# Swaps in a minibinder against an SCP2 domain-containing protein

The target was an SCP2 domain-containing protein from saccharomyceta.

Target sequence: MPLADNDFPASKIFDVIDQGLKADPALVKKTIKSTNALVVFKLVNASKKTEAWHLDLKKTGAVGKGDKEGADITLTLSDENFANLVSGKANAQKLFMSGKLKVKGNVMKAASIENVLKAAKAKL

Starting binder sequence: SLEEARERARRLGEELYDRGFGDPERLFLIVFDTRTDIEYLLESGIPDEAAERRIREGLEELERLARQ

This is the structural model for those sequences.
Amino acid sequence: MPLADNDFPASKIFDVIDQGLKADPALVKKTIKSTNALVVFKLVNASKKTEAWHLDLKKTGAVGKGDKEGADITLTLSDENFANLVSGKANAQKLFMSGKLKVKGNVMKAASIENVLKAAKAKL
Amino acid sequence: SLEEARERARRLGEELYDRGFGDPERLFLIVFDTRTDIEYLLESGIPDEAAERRIREGLEELERLARQ
């Protein structure tokens, strides 16, 4: 079942991450080792609708739609800015400083998460 | 007001980041801690003297850095 939501065009990256991790168990181990975090992304679209996706880079490598209790870090940003983050047109620190990225939880994990997103984008 | 504090923290943080402040990790943590306390008070609506003090101290530190 696809994770992408047509109301959030940038959410297609979650399907890429999911497929990439499912195809490569060694990559799962490596990514969990480097990130070690349960991550929630909350995206806000142009119509002000909010949806969430979670990424378990702590134990399982599972990717799913919806919020997840116990997240180590929650990242909230617009769908447009998420697209810019994924494409490399923006970075997490710049989005944070400009007030376009809200971070709750273990902020030190943001760089590792950004690297996962950029690696997934390269597979598109 | 807390909303004014939020905008001030955002503005000062962005200005210092764009300036190329020489200790970006320290800048990031000051901004993160200050914004976190502001958002906590805005969401909860519950007075918290310790959080208000930390916000004031964070803003004062950002202002001090901006004057350098």

All structures and outcomes here were predicted by computation and have not been tested experimentally.

## F32H

Against the target, the F32H candidate was predicted to perform on par with its parent sequence, the starting design. The swap replaced a hydrophobic ring on the binder's second helix with a smaller, polar one that can form hydrogen bonds. Neither version could be placed reliably on the target, so there were no contacts to compare, and the parent sequence stayed.

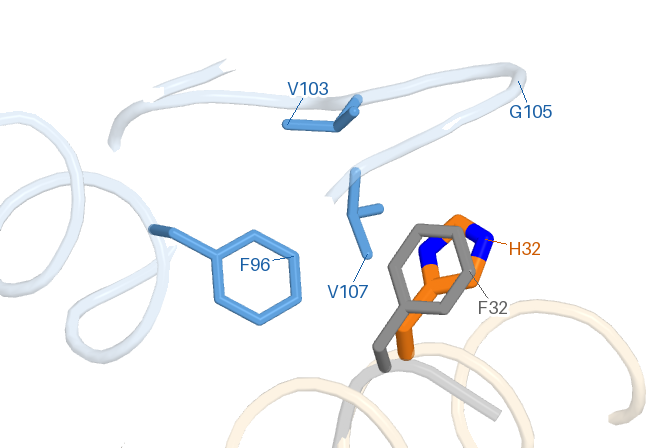
F32H beside target F96, V103, G105 and V107, with the old side chain in gray, the new one in orange and target residues in blue. Only one of the repeated predictions is pictured each time, with dashes for its possible hydrogen bonds; the discussion ignores those that don't recur across predictions.

## E14I/Y17H/V31M/E43K

With E14I/Y17H/V31M/E43K, the modelled binder appeared to hold the target less tightly than the parent sequence did. Its first helix lost an acid and a tyrosine ring, while its second gained a longer hydrophobic side chain and a charge reversal. The binding geometry was uncertain before and after, leaving the loss unexplained. The swaps were dropped.

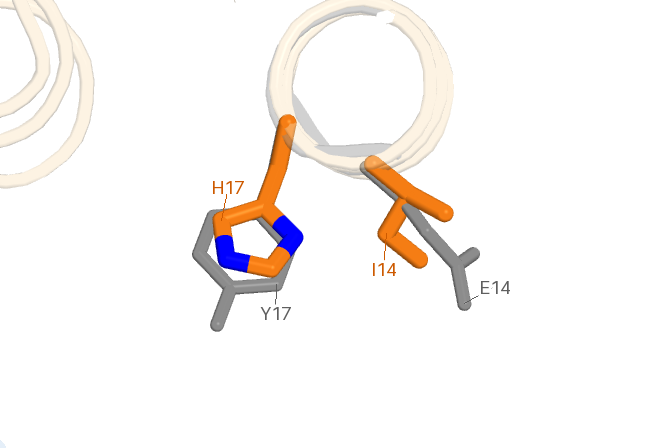
Y17H and E14I, with the old binder laid onto the new pose and no target residue near enough to draw.

## E14G/Y17I/V31E

Under E14G/Y17I/V31E, predicted affinity moved downward. Glycine tends to loosen a helix, isoleucine lacks tyrosine's broad aromatic face, and glutamate put a charge at a formerly hydrophobic spot on the binder's second helix. Any of these could have mattered, but no dependable complex emerged to tell them apart. The parent sequence was kept.

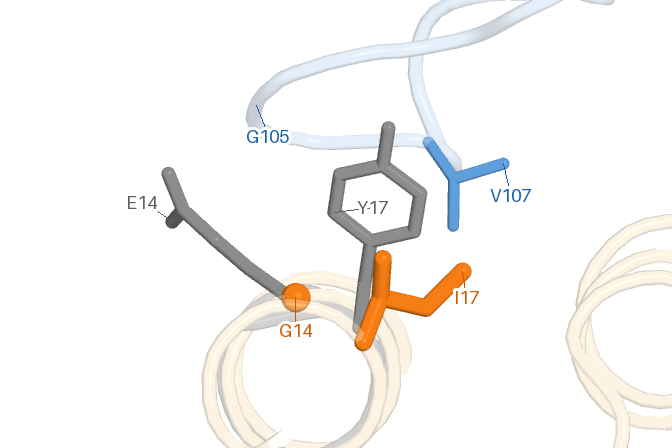
Y17I and E14G near target G105 and V107, with the old binder overlaid on the new pose.

## E14N/E25R/F28Y/F32E

Together, E14N/E25R/F28Y/F32E seemed to hurt computed binding. The binder lost a charge on its first helix and reversed one on its second, where two phenylalanines also gave way to more polar residues. A less hydrophobic surface was one possible cause, although this candidate also lacked a clear placement. It was set aside.

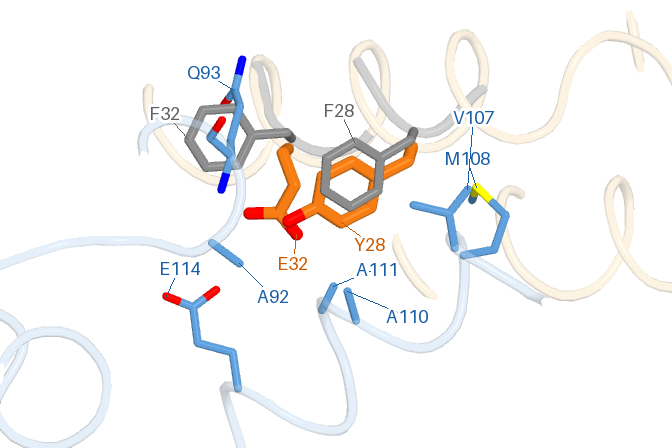
F28Y and F32E near target A92, Q93, V107, M108, A110, A111 and E114, with the old binder overlaid on the new pose.

## F28M

Given F28M, binding was expected to be essentially unaltered. This time, however, the binder took up a definite position, with M28 on its second helix resting against target Q93, F96, M97 and V107. Methionine is flexible and nonpolar, a reasonable match for this largely hydrophobic patch. A clearer pose did not amount to a better design, and the swap was not retained.

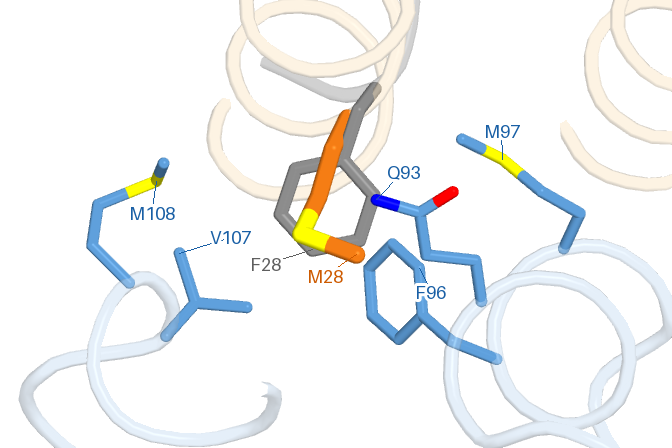
F28M among target Q93, F96, M97, V107 and M108.

## F28W

The F28W candidate was predicted to perform about as well against the target as the parent sequence. It too had a defined position, its large ring reaching target A92 and A110 as well as Q93, F96, M97 and V107. The patch could apparently accommodate a bulky group, but the broader contact brought no evident advantage. The parent sequence stood.

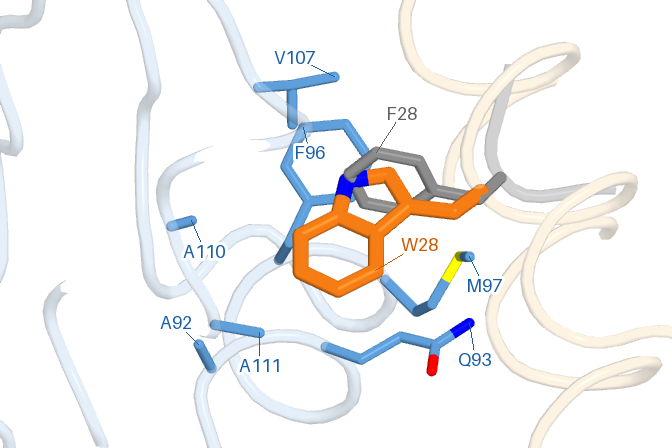
F28W among target A92, Q93, F96, M97, V107, A110 and A111.

## G13K/E25Q/E43G

With G13K/E25Q/E43G, the binder appeared to bind less tightly in the prediction. Adding a lysine to its first helix and removing two acids from its second shifted its charge in the positive direction, and the new glycine may have weakened the second helix. Without a trustworthy pose, neither explanation could be checked. The candidate was discarded.

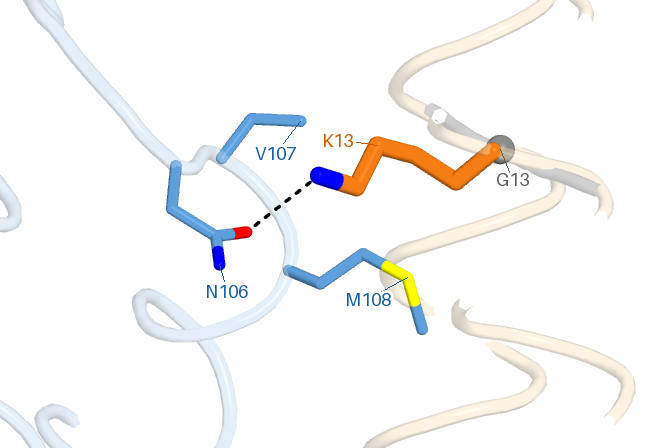
G13K near target N106, V107 and M108, with the old binder superimposed on the new pose.

## F28N

Under F28N, computed affinity hardly moved, and the parent sequence remained. Unlike methionine and tryptophan, the small, polar asparagine left the binder without a settled position. Nonpolar bulk at binder position 28 may therefore have helped define a pose, though the original phenylalanine showed that it was not sufficient.

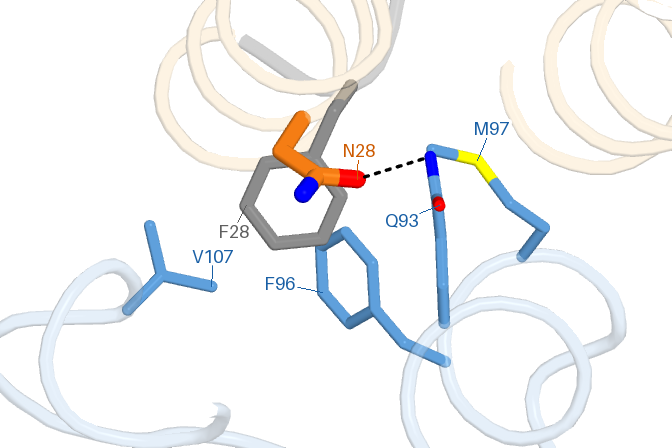
F28N beside target Q93, F96, M97 and V107.

## G13Y/E14Y/F28W/F32M

The combination G13Y/E14Y/F28W/F32M seemed to harm predicted binding. It placed two tyrosines on the binder's first helix and exchanged the phenylalanines of the second for other hydrophobic residues. The defined pose seen with F28W alone disappeared, suggesting that one or more of the accompanying swaps interfered with it. None was carried forward.

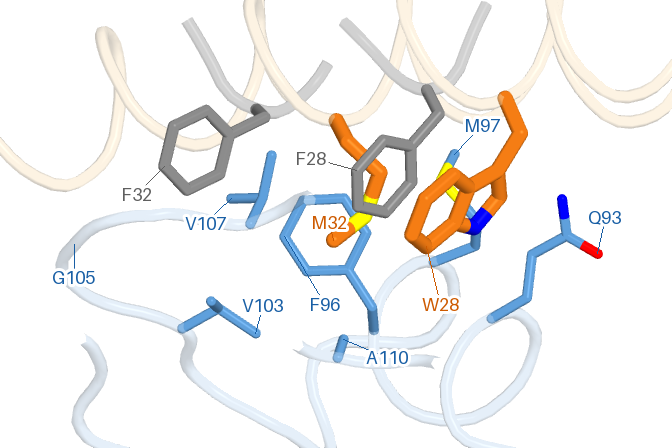
F28W and F32M with target Q93, F96, M97, V103, G105, V107 and A110.

## P24V/F28M/F32H/L42R

Given P24V/F28M/F32H/L42R, binding was expected to be greatly improved. The binder's second helix now lay in a definite position. Its V24 touched target Q93, and its M28 nestled against target Q93, F96, M97 and M108. A turn further along, binder H32 met target V103 and V107 and formed a hydrogen bond to the backbone of G105, in a target loop. Histidine suits such a spot because its ring offers both a flat packing surface and polar nitrogens. Binder R42 made no lasting contact.

F28M and F32H had each made little difference alone, so the gain presumably required their pairing, the other swaps, or both. Replacing proline, for example, could have changed how the start of the helix sat. This candidate became the parent sequence.

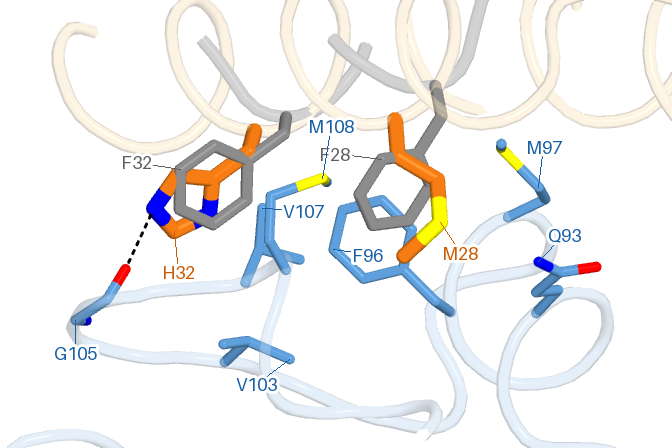
F28M and F32H with target Q93, F96, M97, V103, G105, V107 and M108.

## H32Y/T36N/L59I/E63R

Against the target, the H32Y/T36N/L59I/E63R candidate was predicted to perform far worse than the new parent sequence. The complex lost its defined arrangement. Of the binder residues replaced, only H32 had steadily engaged the target, so a plausible reading was that the longer tyrosine could not reproduce its fit beside target G105. The other swaps, on the second and third helices, might also have disturbed the binder's fold. All were rejected.

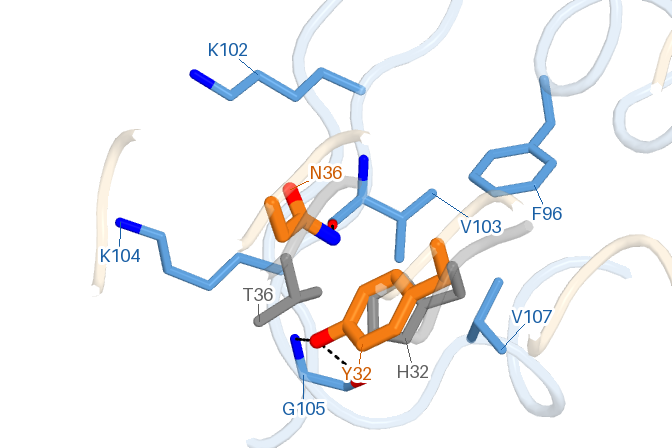
H32Y and T36N near target F96, K102, V103, K104, G105 and V107.

## E3A/R6E/G22P

With E3A/R6E/G22P, the modelled binder appeared to hold the target more tightly. None of these positions consistently touched the target before or after, although binder E14 gained a contact with target M97. Proline may have stiffened the loop between the binder's first two helices, or the altered charges may have shifted the first helix. The contacts did not single out a cause. All three swaps entered the parent sequence.

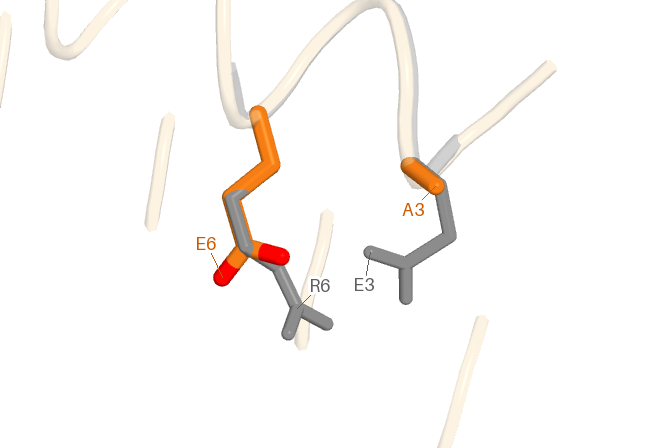
R6E and E3A, with no target residue close enough to be shown.

## V24L/L29N/I38V

Under V24L/L29N/I38V, predicted affinity fell sharply. On the binder's second helix, L24 still met target Q93, and position 38 stayed out of the interface. Binder L29, however, had leaned on target M108, whereas N29 only grazed target V107 and M108. Putting a polar amide beside those hydrophobic side chains was the likeliest cause, though it was not tested alone. A new contact between binder V31 and target M97 did not compensate, and the parent sequence was kept.

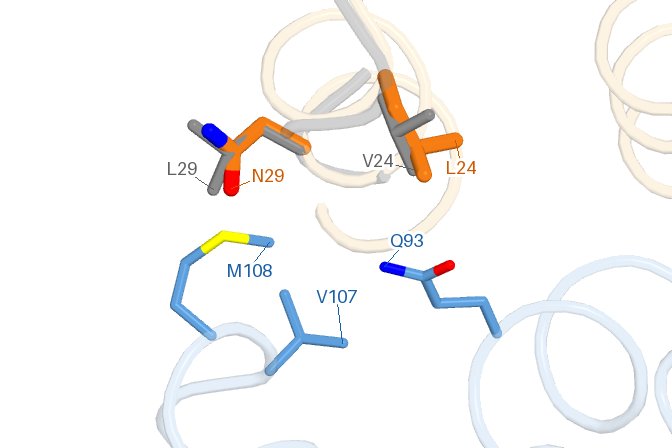
V24L and L29N beside target Q93, V107 and M108.

## R10S/M28T/H32L

The swaps R10S/M28T/H32L seemed to weaken computed binding. Binder position 10 still touched target S98. The shorter T28 formed a hydrogen bond to target Q93 and contacted target F96, V107 and M108, but no longer reached M97. Binder L32 stayed against target F96 and V107, yet lost V103 and the bond to the G105 backbone, which a leucine side chain cannot make.

Elsewhere, binder E6 gained a salt bridge to target K102, and binder R35 came against target F96. The losses at positions 28 and 32 probably outweighed these additions, though their shares could not be separated. The candidate was dropped.

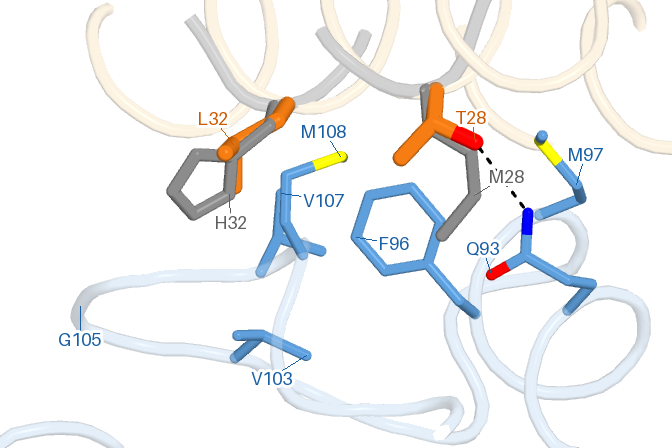
M28T and H32L with target Q93, F96, M97, V103, G105, V107 and M108.

## T34I

Given T34I, binding was expected to improve. This lone swap earned the credit, yet neither threonine nor isoleucine made persistent contact with the target, so the effect was presumably indirect. Isoleucine is more hydrophobic and generally better suited to a helix, and it may have steadied the stretch of the binder's second helix carrying H32 and R35. The swap joined the parent sequence.

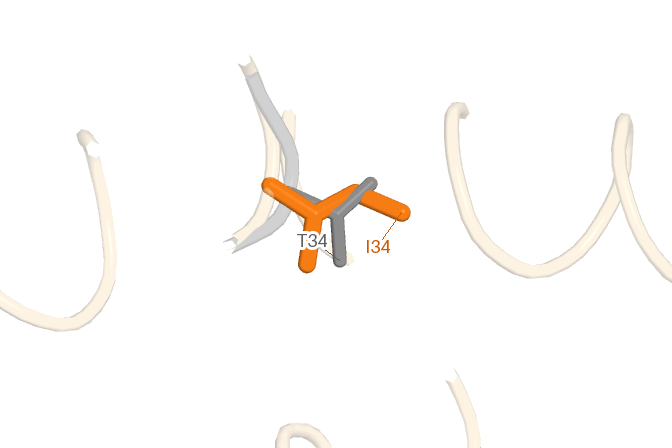
T34I, with no target residue within drawing distance.

## P22H/E39D/R67A

The P22H/E39D/R67A candidate was predicted to perform on par with the parent sequence. These positions, in the binder's loop, second helix and third helix respectively, had no stable contact with the target in either version. Losing P22 without evident cost hinted that the proline was not essential, although the other swaps could have masked an effect. The parent sequence was unchanged.

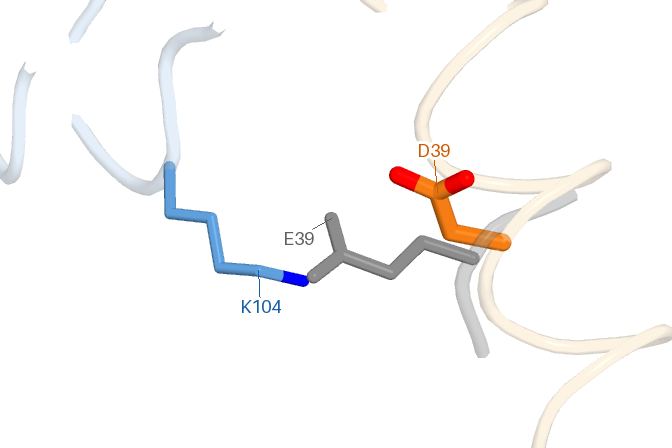
E39D near target K104.

## The final design and what the target wants

The best design carried E3A/R6E/G22P/P24V/F28M/F32H/T34I/L42R. It had a confidently modelled interface and was predicted to bind far better than the starting design.

Final binder sequence: SLAEAEERARRLGEELYDRGFPDVERLMLIVHDIRTDIEYLRESGIPDEAAERRIREGLEELERLARQ

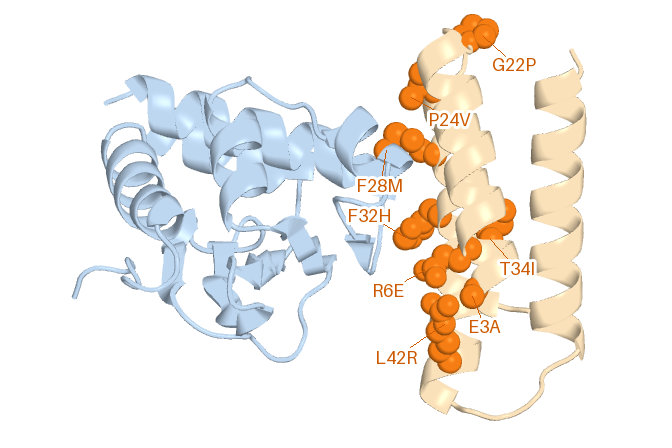
The whole final complex, with the target in pale blue, the binder in pale orange and side chains that differ from the start as orange spheres.

The predictions favored a mostly hydrophobic helix face laid across target F96, M97, V107 and M108. On the binder's second helix, this meant a flexible, nonpolar M28 at the centre and a ring at H32 that could both pack and hydrogen-bond to the target's G105 backbone. Aliphatic binder residues surrounded them: V24 against target Q93, L27 against M97, L29 against M108 and V31 against F96. These worked as a set, since neither M28 nor H32 helped when introduced alone.

Polar and aromatic residues completed the modelled interface, although none was tested separately. Binder R35 hydrogen-bonded to the backbone of target F96 and M97, and binder E25 lay against target M108. From the binder's first helix, the acids E14 and D18 formed salt bridges with target K94, Y17 covered target Q93, K94 and M97, and R10 and E14 touched target S98. Away from the interface, the predictions preferred isoleucine to threonine at binder position 34.

The predictions disfavored candidates that made binder L29 polar, shortened M28 to threonine, or replaced H32 with tyrosine or leucine. Each of those changes came with other swaps, so they are best treated as likely hazards. Overall, the computed results favored preserving the hydrophobic centre and its backbone hydrogen bonds while refining the binder around them.